# Fitting a minibinder to a Glomeraceae BTB domain-containing protein

The binder covers a mostly helical surface on its target, a BTB domain-containing protein from Glomeraceae. This surface mixes nonpolar side chains with polar and charged ones, and the binder is an 88-residue chain with four helices. All structures and binding effects described here are computed, and none has been measured.

Target sequence: MSAKFYEEIINNYKKLYETKEGYDVKIYAGEKPNIKEFHVHSFILKTQSEFYKKAFIAKDGIEKKDGHFILNSSHSPKVLEILLRMKFLL

Starting binder: SINRFYIMVDNSKSAADVKAASEFFKVLFPRIKLFLPTVKAQDGDAADAVKELNGLFDDLSSSMAEFAKHPYSKDKKATVMKDLDALH

This is the structural model for those sequences.
């Protein structure tokens, strides 16, 4: 029962990541003119990444525009896509 | 997970802490090395990104091995954290 319950929680996180419905974070990756905007949930980033959690709780916080947190990545879009898959699907 | 490894290194204070992080990484790293080729096989356009990520994880493997040899070195710890930050 506990293993099935834990597996169910993980699957719910995967579904939330994959649907992206109700996202409140935009991550921009790449350089002009090839910038890609990624959509993620702040809850998922904070619970699955201590790195991002520290960014959210820093004294200056994360810029928010029109109800969305704005993050900039130094990675190409494909690299960031793979890194996000590793964090949320592995 | 990578996040658990990050926390273990970030919070390390003793040789025992660093050894625990090193042992965890020995489990984590082979899983990453098995995952990355599958991304390349599924998406040929990902080849350059997978090559870059392999390099970043190889750098992390090297810095973690050096930190394990010198567990009280602030410089070695900082290098591991820099390599982890590069994966975000």
């Amino acid at each position: 029962m506990s293993a099935k319950f834990y597996e169910e929680i993980i699957n719910n996180y995967k579904k939330l990541y994959e649907t992206k419905e109700g996202y409140d974070v935009k991550i921009y990756a790449g350089e002009k003119p090839n910038i890609k905007e990624f959509h993620v949930h702040s809850f998922i980033l904070k619970t699955q990444s201590e790195f991002y959690k520290k960014a959210f709780i820093a004294k200056d916080g994360i810029e928010k525009k029109d109800g969305h947190f704005i993050l900039n990545s130094s990675h190409s879009p494909k690299v960031l896509e793979i890194l996000l898959r590793m964090k949320f699907l592995l | 997970s990578i996040n658990r490894f990050y926390i273990m290194v970030d919070n390390s204070k003793s040789a025992a802490d660093v050894k625990a992080a090193s042992e965890f990484f020995k489990v984590l790293f082979p899983r990453i090395k098995l995952f990355l080729p599958t991304v390349k096989a599924q998406d040929g356009d990902a080849a350059d990104a997978v090559k870059e990520l392999n390099g970043l994880f190889d750098d992390l493997s090297s810095s973690m091995a050096e930190f394990a040899k010198h567990p009280y070195s602030k410089d070695k710890k900082a290098t591991v954290m820099k390599d982890l930050d590069a994966l975000h």

Each mutant is made from the best design so far and compared with it. Substitutions always refer to the binder.

## Helix 3 and the interface edges

What happens with D to V at position 43, in a loop, and A to L at position 49, in helix 3? The mutant is predicted to bind more weakly. L49 reaches the target's I82, but V43 cannot keep the salt bridge to the target's K78, and the binder's I32, A46 and L53 lose contacts. Lost charge pairing or crowding could be responsible.

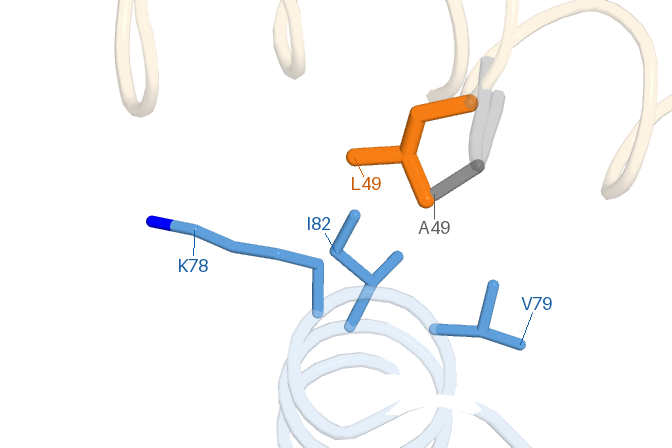
A to L at position 49 beside the target's K78, V79 and I82, with the old side chain gray, the new one orange and target residues blue. Dashes in these pictures mark polar contacts in a single prediction; only those that persist from model to model count as bonds in the text.

How about N to Y at position 3, in helix 1, with L to Q at position 87, in helix 4? Predicted binding is far weaker. N3 had hydrogen-bonded to the backbone of the target's Q48 and E50, while L87 lay against the target's L83. The mutant cannot be placed reliably on the target, so neither substitution can be singled out.

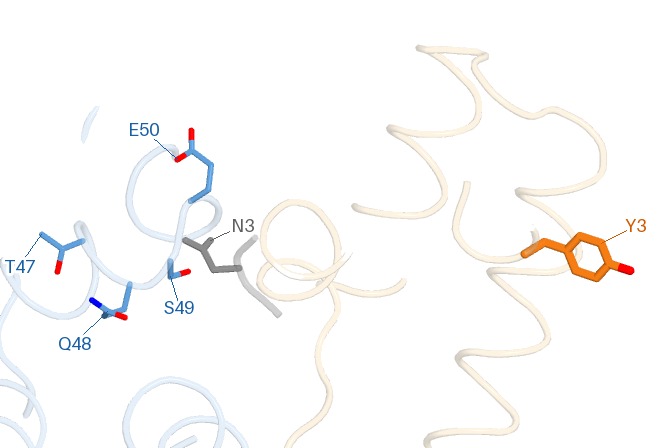
N to Y at position 3, laid onto the earlier design's pose, near the target's T47, Q48, S49 and E50.

Does F to L at position 67, in helix 3, matter? Predicted binding stays about the same. Neither side chain makes lasting contact with the target, which probably explains the tolerance. The starting design remains in place.

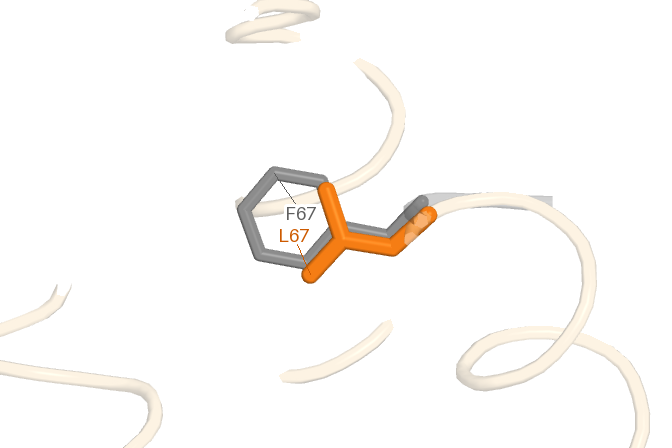
F to L at position 67, with no target residue close enough to draw.

## Around the target's Q48 to K54

What comes of T to I at position 38, in helix 2, and H to Q at position 88, the binder's last residue? The pair is expected to help. H88 rested against the target's F51, Y52 and K87. Q88 keeps the F51 contact and a backbone hydrogen bond to Y52, and its flexible amide adds a hydrogen bond to the target's S49.

That bond is a plausible cause, since position 38 shows no persistent contact here, but the substitutions are not tested separately. Both carry forward.

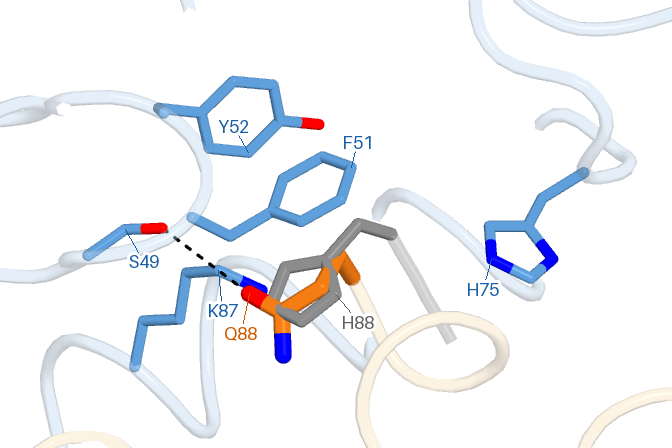
H to Q at position 88 among the target's S49, F51, Y52, H75 and K87.

And N to S at position 3 with L to Y at position 84, in helix 4? There is little change in predicted binding. Unlike L84, Y84 touches the target's E50 and hydrogen-bonds to its backbone, while S3 gives up the bond that N3 made to that backbone. At the target's K54, a hydrogen bond from the binder's Y6 replaces a salt bridge from the binder's D10. Gains and losses may cancel, and the pair is set aside.

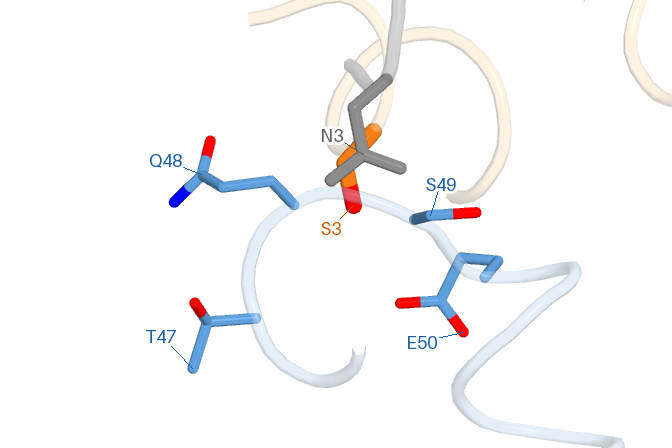
N to S at position 3 beside the target's T47, Q48, S49 and E50.

Now take R to Q at position 31 and V to I at position 39, both in helix 2, with F to Y at position 67: what follows? The mutant is expected to bind about as well, and it is not kept. Q31 only grazes the target's Y6 and L90, I39 meets the target's I82 as V39 did, and Y67 stays off the interface.

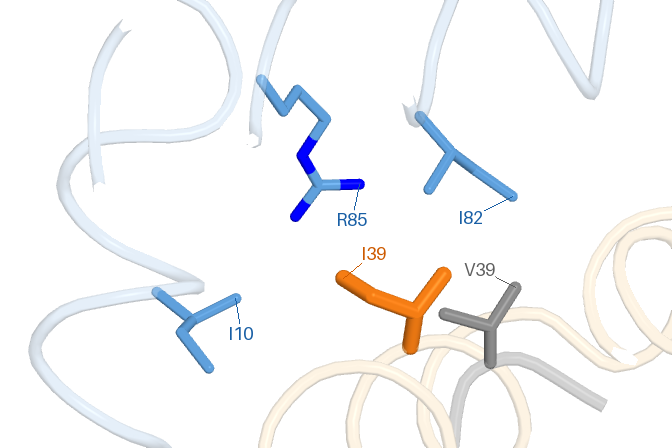
V to I at position 39 near the target's I10, I82 and R85.

What if N to S at position 3 and L to Y at position 84 come with L to V at position 87? This mutant is predicted to bind more tightly and becomes the best design so far. Y84 again engages the backbone of the target's E50, and S3 now hydrogen-bonds to E50 too.

Since the first two substitutions were neutral together, V87 appears to make the difference in this setting. Yet it only brushes the target's L83 and K87, so its own contacts do not explain the gain.

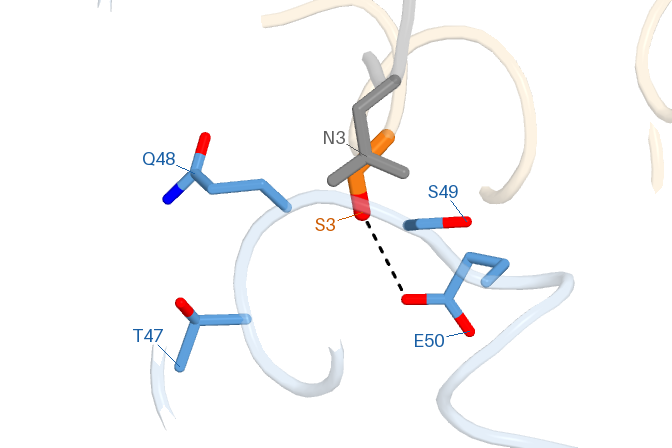
N to S at position 3 with the target's T47, Q48, S49 and E50.

Where does S to Q at position 3 lead? It is expected to hurt. Q3 keeps a hydrogen bond to the target's E50 and extends the contact from Q48 to S49 and E50. Touching more is not enough: a long side chain may fit awkwardly here or sacrifice too much flexibility.

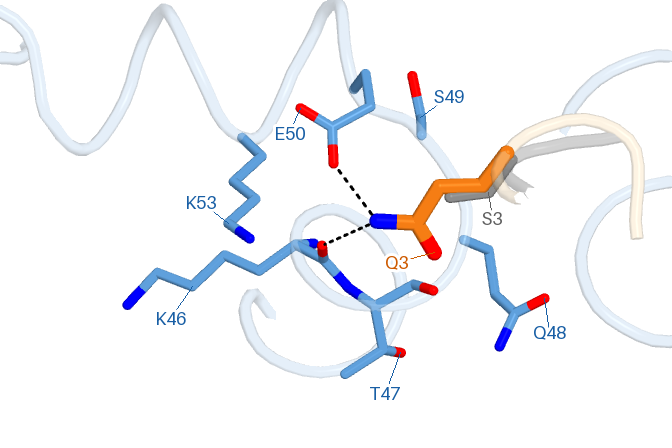
S to Q at position 3 beside the target's stretch from K46 to E50, and K53.

What about L to F at position 34, in helix 2, with D to R at position 85, in helix 4? This is expected to be a much weaker binder. Old and new residues meet the same partners, the target's Y6 and F51 respectively, though the binder's Y84 no longer rests against the target's E50. Added bulk or the reversed charge may matter, but the contacts leave the size of the drop unexplained.

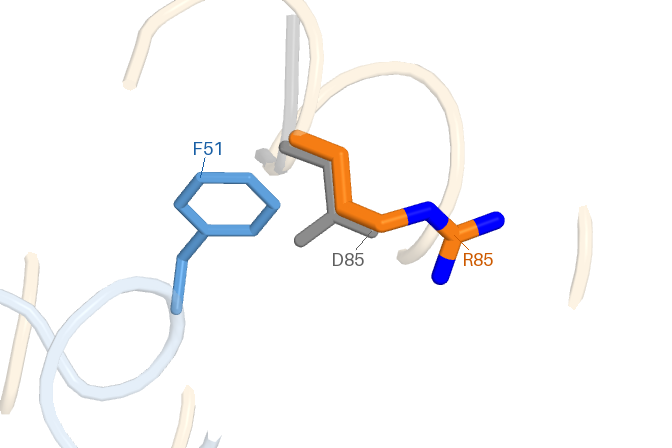
D to R at position 85 beside the target's F51.

## Helix 2 and the target's Y6 and L90

How does R to L at position 31 fare? Predicted binding is stronger, and the substitution is kept. Like R31, L31 touches the target's L90 and forms a backbone hydrogen bond to the target's Y6, but it also nestles against that tyrosine. The binder's I2 gains contact with the target's M86 and L90, including a backbone-to-backbone hydrogen bond with L90. A nonpolar side chain probably suits this greasy patch better than a charged one.

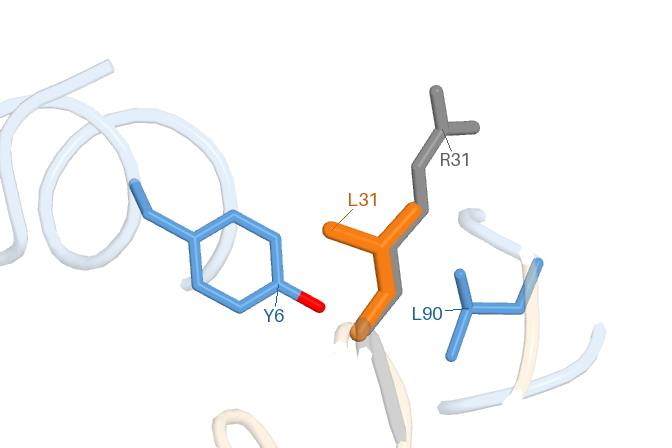
R to L at position 31 with the target's Y6 and L90.

What is the effect of L to Q at position 31, I to A at position 38 and F to L at position 57, in helix 3? The mutant is predicted to bind far more weakly. All three positions lose their target partners: Y6 and L90 for position 31, L83 and M86 for position 57, and E7 and I10, which I38 had come to touch. Shorter or more polar side chains probably leave this surface poorly covered, though their separate shares are unknown.

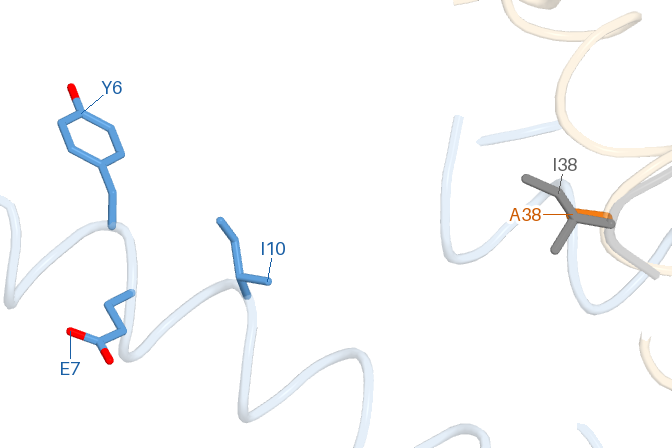
I to A at position 38 near the target's Y6, E7 and I10.

## The binder's two ends and their neighbors

Does Y to F at position 84 change anything? Removing the hydroxyl is expected to hurt. F84 loses both the hydrogen bond to the backbone of the target's E50 and the contact with that residue. The binder's D85 also parts from the target's F51. Leucine was tolerated here earlier, so the inference is narrow: a ring at this position seems to need the hydroxyl to anchor it.

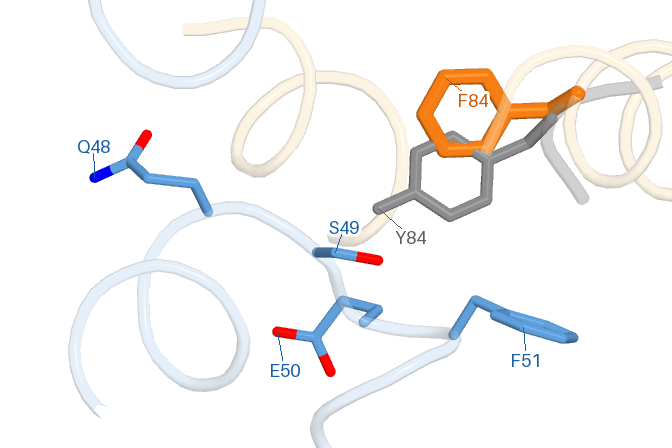
Y to F at position 84 near the target's Q48, S49, E50 and F51.

Suppose we combine S to H at position 3, D to N at position 85 and Q to W at position 88: what then? Predicted binding is much weaker. H3 trades a hydrogen bond to the backbone of the target's T47 for bonds to E50, and N85 leaves the target's F51. W88 lies against the target's L83, M86 and K87, without the hydrogen bonds Q88 made to S49 and K87. Losing those polar anchors may contribute, though any of the three could be responsible.

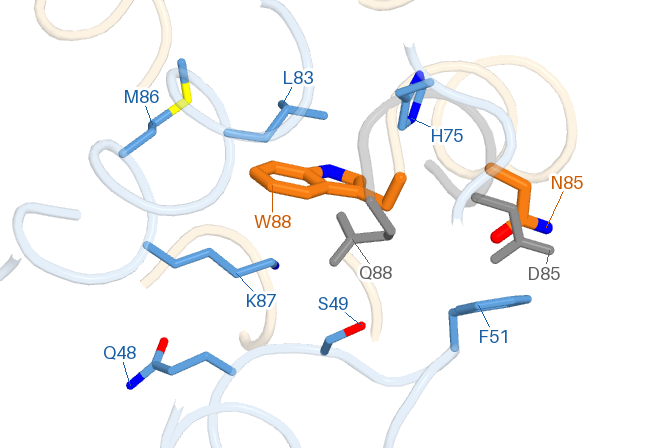
Q to W at position 88 and D to N at position 85, with the target's Q48, S49, F51, H75, L83, M86 and K87.

How do I to L at position 2, in helix 1, and L to D at position 34 work out? Together they are expected to hurt badly. L2 lacks the contacts I2 made with the target's M86 and L90. D34 loses touch with the target's Y6, as does the binder's L31. A carboxylate is probably a poor partner for that ring, and the altered branching at position 2 may matter too.

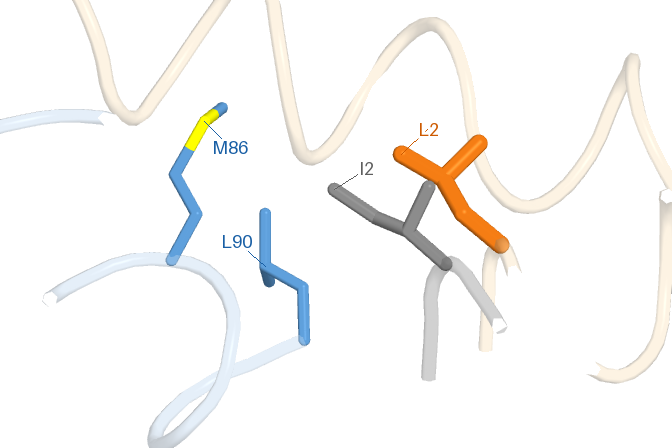
I to L at position 2 beside the target's M86 and L90.

What does Q to N at position 88 do? Predicted binding hardly moves, so Q88 stays. The shorter amide still hydrogen-bonds to the target's S49 and K87 and touches F51, suggesting that the amide matters more than its exact reach.

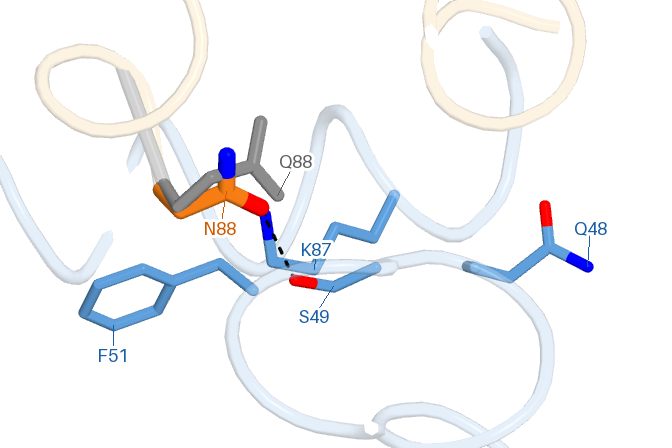
Q to N at position 88 among the target's Q48, S49, F51 and K87.

And L to M at position 31? The two are expected to bind about equally well, and L31 is retained. M31 preserves the contacts with the target's Y6 and L90 and the backbone hydrogen bond, consistent with a preference for nonpolar side chains here.

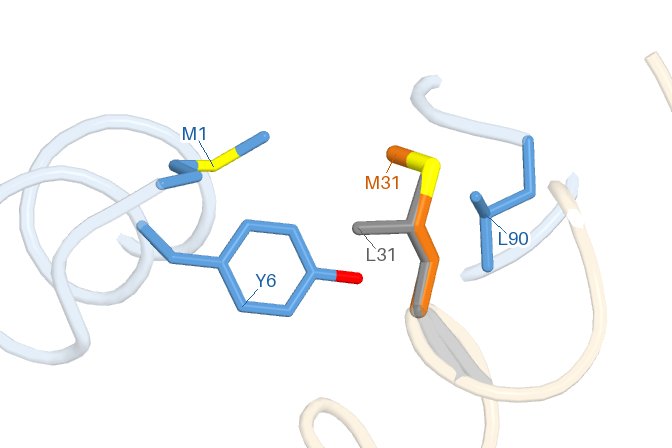
L to M at position 31 near the target's M1, Y6 and L90.

## What this target wants

The best design overall carries S3, L31, I38, Y84, V87 and Q88. It is predicted to bind far more tightly than the start, and its interface is modelled with confidence.

Final binder: SISRFYIMVDNSKSAADVKAASEFFKVLFPLIKLFLPIVKAQDGDAADAVKELNGLFDDLSSSMAEFAKHPYSKDKKATVMKDYDAVQ

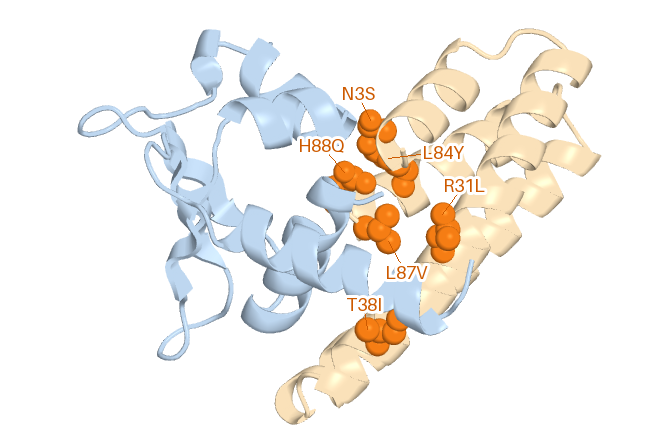
The whole final complex, with the target pale blue, the binder pale orange and side chains that differ from the start as orange spheres.

The predictions favor a nonpolar core. The binder's I2, L31, L34, F35 and I38 cover the target's Y6, I10, M86 and L90, while its V39, L53 and F57 cover the target's V79, I82, L83 and M86. Position 31 takes leucine or methionine, though several other core residues are never varied alone.

Around that core, the predictions favor well-placed polar groups: a small residue at position 3, the tyrosine hydroxyl at 84 for the backbone of the target's E50, and an amide at 88 for the target's S49 and K87. Valine is favored at 87 alongside S3 and Y84, and position 67 is tolerant.

The predictions argue against glutamine at 3 and phenylalanine at 84. On evidence from combined substitutions only, they also discourage rings at 3, tryptophan at 88, trimming the core or putting charge into it, and giving up D43 or D85.